The starting design is a 64-residue minibinder that lays one of its strands alongside a strand of its target, a halobacterial output domain-containing protein from Natrialbaceae. All structures and binding effects described here are computed, not measured.

Target sequence: MTELSDGTGDDVIRRQLNPERDDPASQLAEVVADLTDDEPLNLTPVYGCIDTLIADLFSSPPPDEADACIAFDYEGYRIRVQQDGTTTLRELSA

Starting binder sequence: SNNPFVYLVRARPPEAPEKPLNALFLTEASARRQADLARRRGATVIFRRIPSKFRDEIERFMSQ

Co-folded model of the target and the binder:
Amino acid sequence: MTELSDGTGDDVIRRQLNPERDDPASQLAEVVADLTDDEPLNLTPVYGCIDTLIADLFSSPPPDEADACIAFDYEGYRIRVQQDGTTTLRELSA
Amino acid sequence: SNNPFVYLVRARPPEAPEKPLNALFLTEASARRQADLARRRGATVIFRRIPSKFRDEIERFMSQ
């Protein structure tokens, strides 16, 4: 199901990370930089704990029935990453 | 699904404890592995087994 990302009542932005790469922090920085029309180098680095946990999720995935996801806040977005790389971002609001 | 429980791992990195990571698993073994990895990275970890019927509570907890 394809969903439009237009910042209205459906404020969920959908992106696909590549779980066959070993650089989830770089992938996340690229996604956020694209959303904010910025450069990845200008963003706060993803915390090492988050990078390690997502990288492990991709390189040593649990069985599919675990249906694992990891959620955290980064650069003003609430980000959720699933074990197949499916990623949603929601702009944080006050 | 036949999963009566979900397993929550909430990790607070030492560099930014106000920005927790929340991971949710339908299996205990996967959640414990994630908790152990987070602890090895220096994070403070809360591990909870939560009945699946409390999904709305899980979502609220993950939003904090």
């Amino acid at each position: 199901m394809t969903e439009l990302s237009d910042g209205t009542g459906d404020d969920v932005i959908r992106r696909q990370l590549n779980p066959e790469r070993d650089d989830p922090a770089s992938q996340l920085a690229e996604v956020v930089a694209d959303l904010t029309d910025d450069e990845p180098l200008n963003l706060t680095p993803v915390y090492g704990c988050i990078d390690t946990l997502i990288a492990d999720l991709f390189s040593s995935p649990p069985p599919d029935e675990a249906d694992a996801c990891i959620a955290f806040d980064y650069e003003g977005y609430r980000i959720r990453v699933q074990q197949d790389g499916t990623t949603t971002l929601r702009e944080l609001s006050a | 699904s036949n999963n009566p429980f979900v397993y929550l791992v909430r990790a607070r990195p030492p560099e930014a404890p106000e920005k927790p990571l929340n991971a949710l698993f339908l299996t205990e073994a996967s959640a414990r592995r994630q908790a152990d990895l987070a602890r090895r990275r220096g994070a403070t970890v809360i591990f909870r087994r939560i009945p699946s019927k409390f999904r709305d509570e899980i979502e609220r907890f993950m939003s904090q």

The backbones of binder Asn22, Leu24 and Leu26 hydrogen-bond to those of target Ala71, Cys69 and Ala66. Binder Leu21 rests on a hydrophobic patch formed by target Ile50, Leu53 and Ile70, and the binder's first helix lies across target Thr52, Leu53 and Asp56. Each trial mutates the best binder so far, called the incumbent, and is judged against it.

Problem: Assume histidine is introduced in place of Leu21. Is binding predicted to drop?

Solution: Yes, it is predicted to drop sharply. Leu21, on the binder's second strand, contacts target Ile50, Leu53 and Ile70, whereas the variant cannot be placed reliably on the target. A polar ring probably suits this greasy patch poorly. Leucine stays.

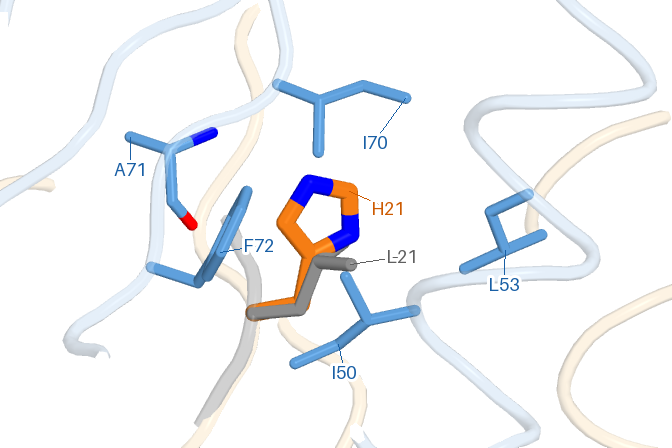
Histidine (orange) in place of Leu21 (gray), laid onto the incumbent's pose, with target residues including Ile50, Leu53 and Ile70 in blue. Throughout, dashed lines are the polar contacts of just the one model drawn; the description keeps to bonds found in a majority of the models.

Problem: Does valine in place of Leu26 strengthen or weaken the complex?

Solution: It weakens the modelled complex and is dropped. Both residues at this loop position bond to the backbone of target Ala66 and lie against Ala66 and Asp67. Binder Leu24 even gains packing with target Cys69, so the contacts do not explain the loss.

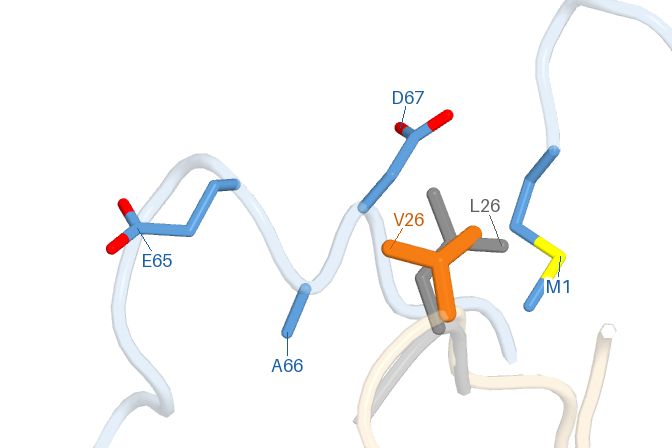
Valine in place of Leu26, beside target Glu65, Ala66 and Asp67.

Problem: Briefly, what does phenylalanine in place of Leu26 do to binding?

Solution: It has little predicted effect, so leucine remains. The loop keeps its contacts with target Ala66 and Asp67, while binder Ser63 gains a hydrogen bond to target Arg80. The site seems to accept a ring without rewarding it.

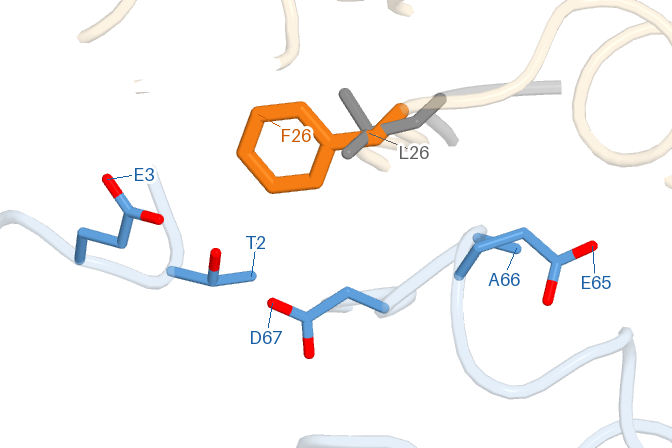
Phenylalanine in place of Leu26, with target Glu3, Ala66 and Asp67.

Problem: Report the expected outcome of isoleucine in place of Thr27, relative to the incumbent.

Solution: Binding is likely much improved, and this variant becomes the incumbent. Threonine in this loop touches target Glu65 and Ala66; isoleucine also reaches Pro63. A larger, nonpolar side chain plausibly covers the proline ring better. The gain comes even though binder Arg55 now sits near the like-charged target Arg80.

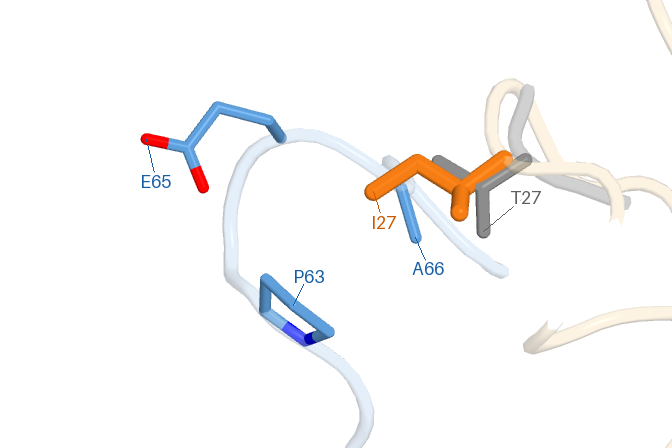
Isoleucine in place of Thr27, with target Pro63, Glu65 and Ala66.

Problem: Give a verdict on phenylalanine in place of Glu15 together with threonine in place of Ser63: tighter, looser or the same?

Solution: Predicted binding is looser, and neither is kept. In a binder loop, Glu15 leans on target Tyr47 and hydrogen-bonds to the Gly48 backbone; phenylalanine finds no lasting partner. On the second helix, Thr63 packs against target Arg78, which serine only grazes. Binder Ala16, Ala23 and Arg55 also lose contacts. Neither mutation can be blamed alone.

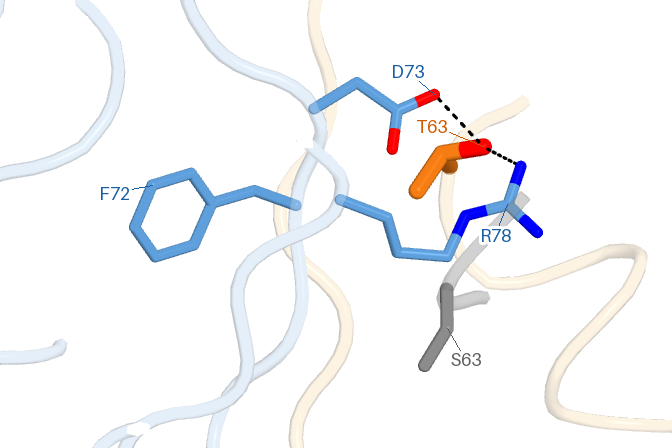
Threonine in place of Ser63, with the old binder laid onto the new pose near target Phe72, Asp73 and Arg78.

Problem: I need a binder at least as good as the incumbent. Does alanine in place of Glu59 clear that bar?

Solution: Yes, it is predicted to match the incumbent, though it does not replace it. The second helix loses the salt bridge from Glu59 to target Arg80. Binder Arg55 also loses its bridge to target Asp67 but escapes the repulsion of Arg80, which may partly compensate.

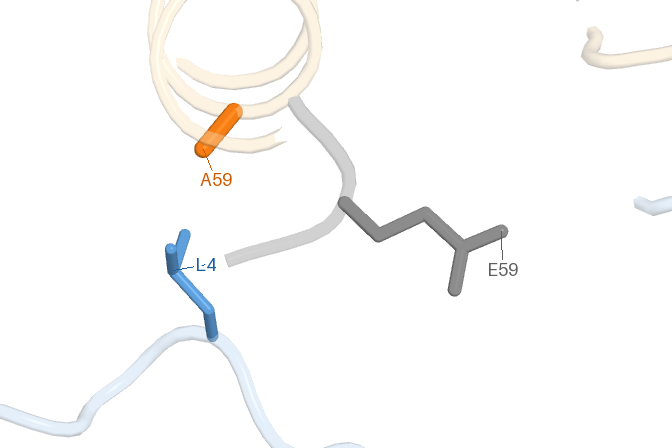
Alanine in place of Glu59, with the old binder laid onto the new pose and target Leu4 drawn.

Problem: Assume proline is introduced in place of Leu24. Is binding predicted to drop?

Solution: Yes, a steep drop is predicted, and proline is rejected. Leu24 shares backbone hydrogen bonding with target Cys69, while the variant has no dependable binding arrangement. Proline lacks an amide hydrogen and constrains the backbone, so it probably disrupts the strand pairing.

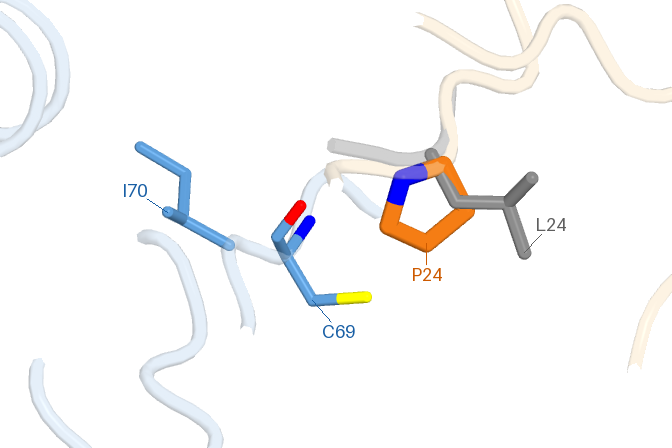
Proline in place of Leu24, laid onto the incumbent's pose beside target Cys69 and Ile70.

Problem: Does threonine in place of Glu15 strengthen or weaken the complex?

Solution: It greatly weakens the predicted complex, so glutamate stays. Threonine holds neither of glutamate's contacts, with target Tyr47 and Gly48. Binder Glu18 now meets that tyrosine, but binder Ala16 leaves it, and the salt bridge from binder Arg33 to target Asp56 breaks. Glutamate's reach and hydrogen bonding may together help seat this loop.

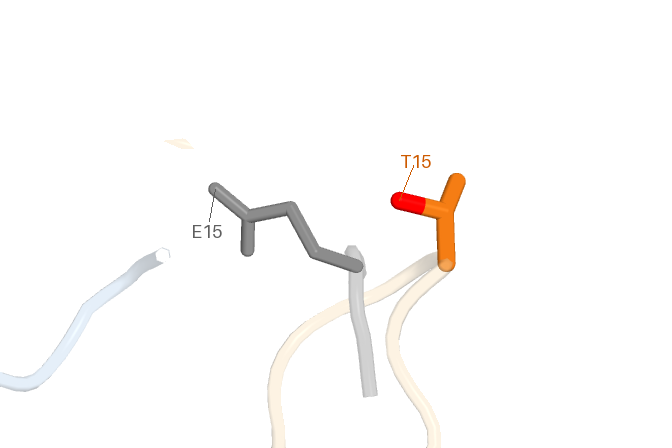
Threonine in place of Glu15, with the old binder laid onto the new pose and no target residue near enough to draw.

Problem: Briefly, what do tryptophan in place of Leu21 and histidine in place of Arg41 together do to binding?

Solution: They impair predicted binding and are discarded. Trp21 keeps target Leu53 and adds Cys49 and Ile50, but gives up Ile70. On the first helix, His41 adds target Cys49 to arginine's contact with Thr52, while binder Ala38 parts from target Leu53. Tryptophan may crowd the patch, but its effect is not isolated.

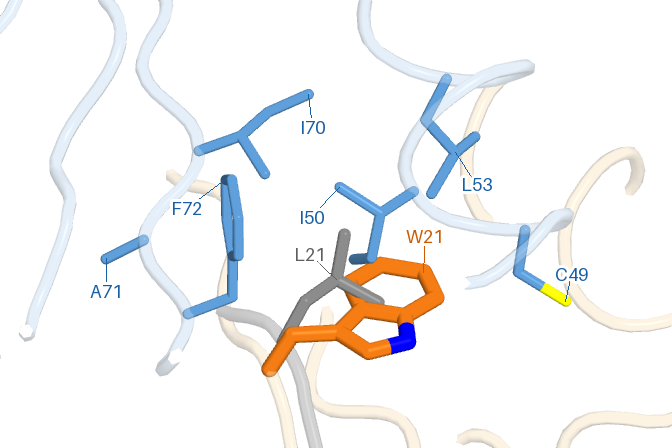
Tryptophan in place of Leu21, among target Cys49, Ile50, Leu53 and Ile70.

Problem: Report the expected outcome of glutamine in place of Ser63, relative to the incumbent.

Solution: Binding is likely comparable, and serine remains. Serine only brushes target Arg78 and Arg90, whereas glutamine rests against Arg78 and adds a backbone hydrogen bond with it. These extra contacts appear to be worth little.

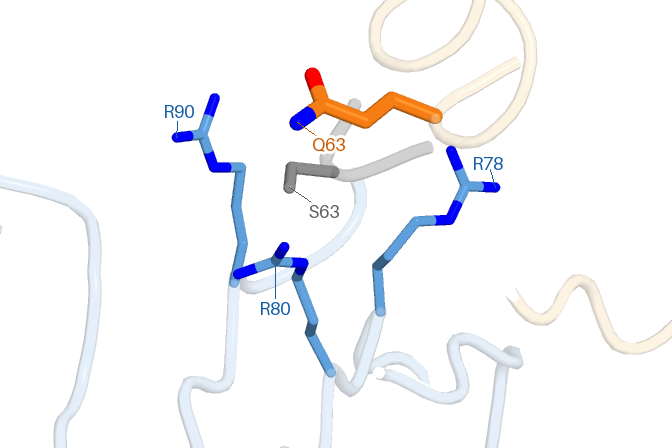
Glutamine in place of Ser63, with target Arg78, Arg80 and Arg90.

Problem: Give a verdict on alanine in place of Ile27: tighter, looser or the same?

Solution: Predicted binding is far looser, so isoleucine stays. Isoleucine covers target Pro63, Glu65 and Ala66, but alanine scarcely reaches Ala66. Elsewhere, binder Gln34 gains a hydrogen bond and Arg55 loses a salt bridge. With threonine also inferior, position 27 seems to need nonpolar bulk.

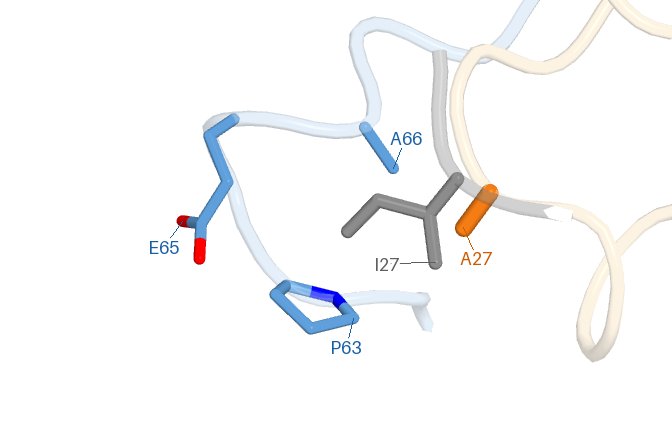
Alanine in place of Ile27, with target Pro63, Glu65 and Ala66.

Problem: I need a binder no worse than the incumbent. Does glycine in place of Ala16 qualify?

Solution: No, it is predicted to fall far short and is set aside. Alanine sits against target Tyr47, which glycine hardly contacts, and binder Arg33 loses its bridge to target Asp56. Removing the methyl group probably costs packing and makes the loop floppier.

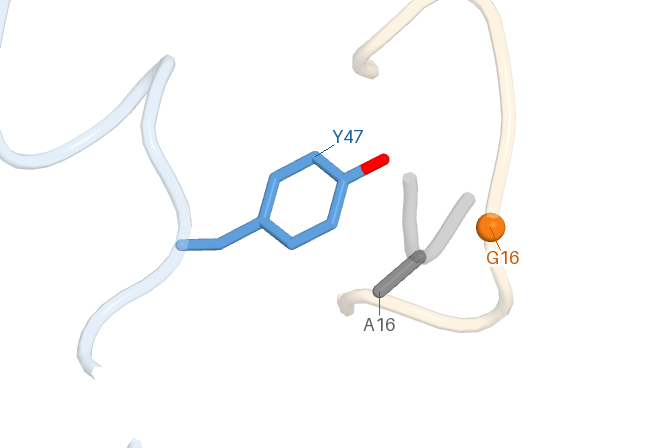
Glycine in place of Ala16, with target Tyr47.

Problem: Assume glutamate is introduced in place of Arg41. Is binding predicted to drop?

Solution: No, it is predicted to rise, making this the new incumbent. Arginine contacts target Thr52; glutamate contacts Cys49 as well. Binder Met62 and Ser63 gain contacts with target Cys69 and Arg80 respectively, while binder Ala23 leaves target Ile70 and binder Arg55 leaves target Asp67 and Arg80. A shorter side chain without positive charge may fit better, although these scattered changes blur the cause.

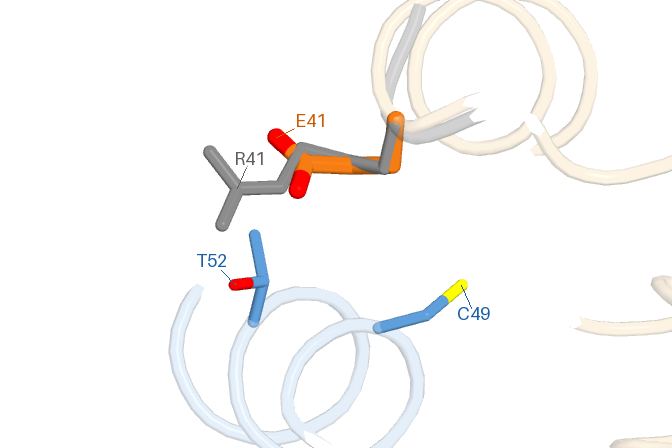
Glutamate in place of Arg41, with target Cys49 and Thr52.

Problem: Does methionine in place of both Leu21 and Ser30 strengthen or weaken the complex?

Solution: It severely weakens the modelled complex, and neither mutation is kept. Met21 retains target Ile50, Leu53 and Ile70 but trades Ile54 for Phe72. On the first helix, Met30 settles on target Pro62, which serine only skims. Binder Met62 loses target Cys69, but other contacts form, so the size of the loss is unexplained.

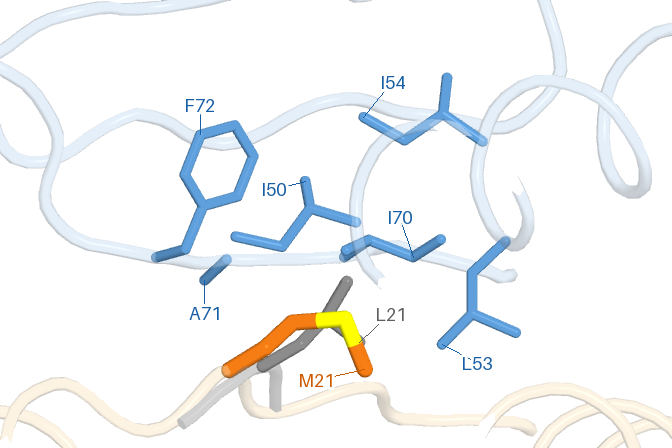
Methionine in place of Leu21, among target Ile50, Leu53, Ile54, Ile70 and Phe72.

Problem: Briefly, what does arginine in place of Leu37 do to binding?

Solution: It badly impairs predicted binding, so leucine stays. From the first helix, Leu37 presses on target Leu53 and Asp56; arginine makes no stable contact. The binder shifts, its Ala16 leaving target Tyr47 and its Arg33 leaving target Asp56. Despite the nearby acid, this spot apparently needs hydrophobic packing.

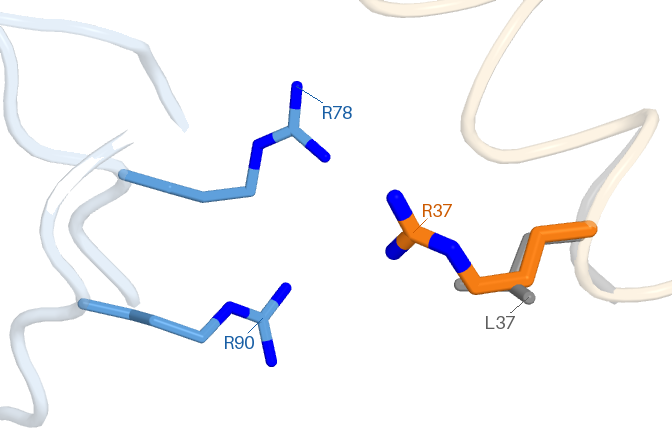
Arginine in place of Leu37, with the old binder laid onto the new pose and target Arg78 and Arg90 drawn.

Problem: Report the expected outcome of tryptophan in place of Ser30, relative to the incumbent.

Solution: Binding is likely comparable, and serine is retained. Tryptophan spreads over the target loop from Ser60 to Pro63, where serine makes only glancing contact. Binder Pro13 and Gln34 gain contacts while Met62 and Ser63 lose theirs, perhaps cancelling any benefit. This tolerance of bulk casts suspicion on Met21 in the methionine pair, without proving it responsible.

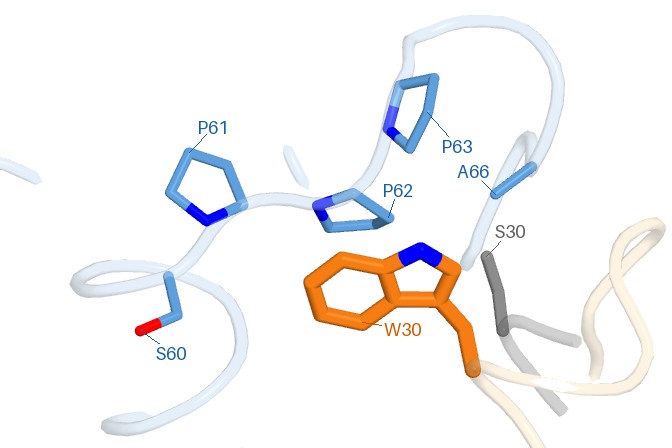
Tryptophan in place of Ser30, with target Ser60, Pro61, Pro62 and Pro63.

Problem: Give a verdict on arginine in place of Leu24 together with phenylalanine in place of Gln34: tighter, looser or the same?

Solution: Predicted binding is tighter, and both are carried forward. Arg24 gives up leucine's contact with target Leu4 but keeps the backbone pairing with Cys69, adding a salt bridge to target Asp67 and a hydrogen bond to its backbone. On the first helix, Phe34 packs against target Leu53 and Ile70, which glutamine hardly reaches. Charge pairing, hydrophobic burial or both could account for the gain.

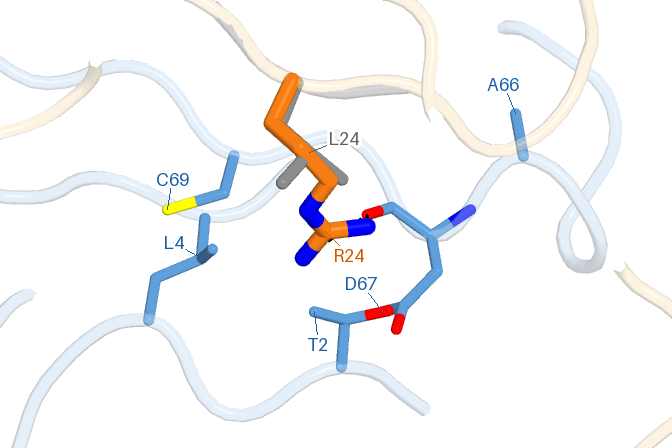
Arginine in place of Leu24, with target Leu4, Asp67 and Cys69.

Problem: I need a binder at least as good as the incumbent. Does asparagine in place of Glu41 clear that bar?

Solution: Yes, it is predicted to bind about equally, so the incumbent stands. Asparagine keeps the contact with target Thr52 and loses Cys49. Glutamate's earlier benefit may therefore owe more to removing arginine than to adding negative charge or reaching that cysteine.

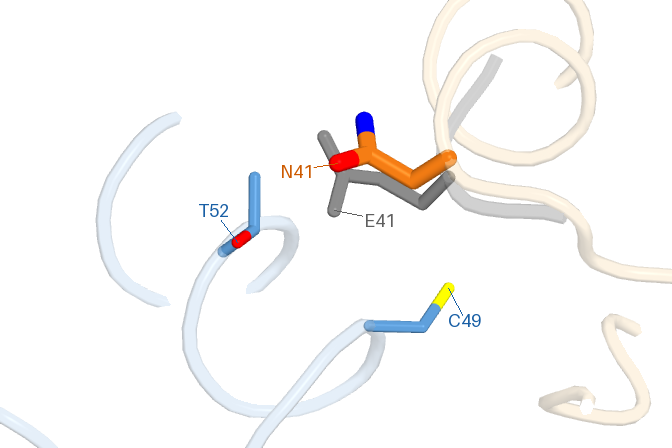
Asparagine in place of Glu41, with target Cys49 and Thr52.

The best design overall has arginine in place of Leu24, isoleucine in place of Thr27, phenylalanine in place of Gln34 and glutamate in place of Arg41. Its interface is confidently modelled, and it is predicted to bind far better than the starting design.

Final binder sequence: SNNPFVYLVRARPPEAPEKPLNARFLIEASARRFADLARREGATVIFRRIPSKFRDEIERFMSQ

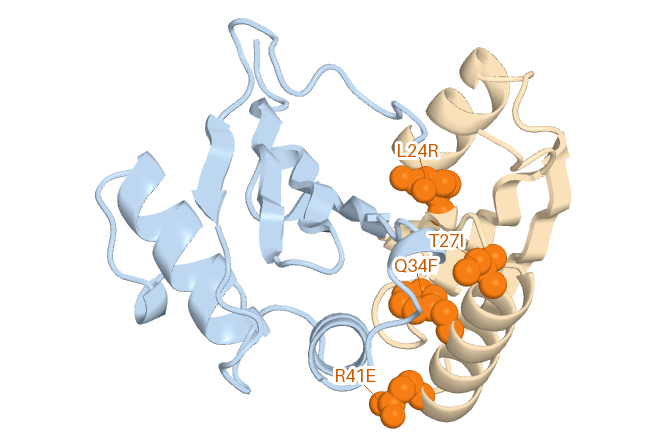
The whole final complex, with the target pale blue, the binder pale orange and side chains that differ from the start as orange spheres.

The predictions favor a binder that pairs its backbone with target Ala66, Cys69 and Ala71 and covers the hydrophobic patch around target Leu53 and Ile70, using leucines at binder positions 21 and 37. They favor nonpolar bulk at binder position 27, against target Pro63, and binder Glu15 and Ala16 beside target Tyr47. Binder Arg24 and Phe34, facing target Asp67 and the patch, help when introduced together. The bridge from binder Arg33 to target Asp56 seems worth preserving, since it disappears in several large predicted losses. Binder position 41 does about equally well with glutamate or asparagine, and positions 30, 59 and 63 tolerate the single mutations tried.

The predictions argue against proline in the binder's pairing strand, histidine at 21, arginine at 37, valine at 26, threonine at 15, and trimming the side chains at 16 or 27. They also show that extra contacts alone do not ensure a better design.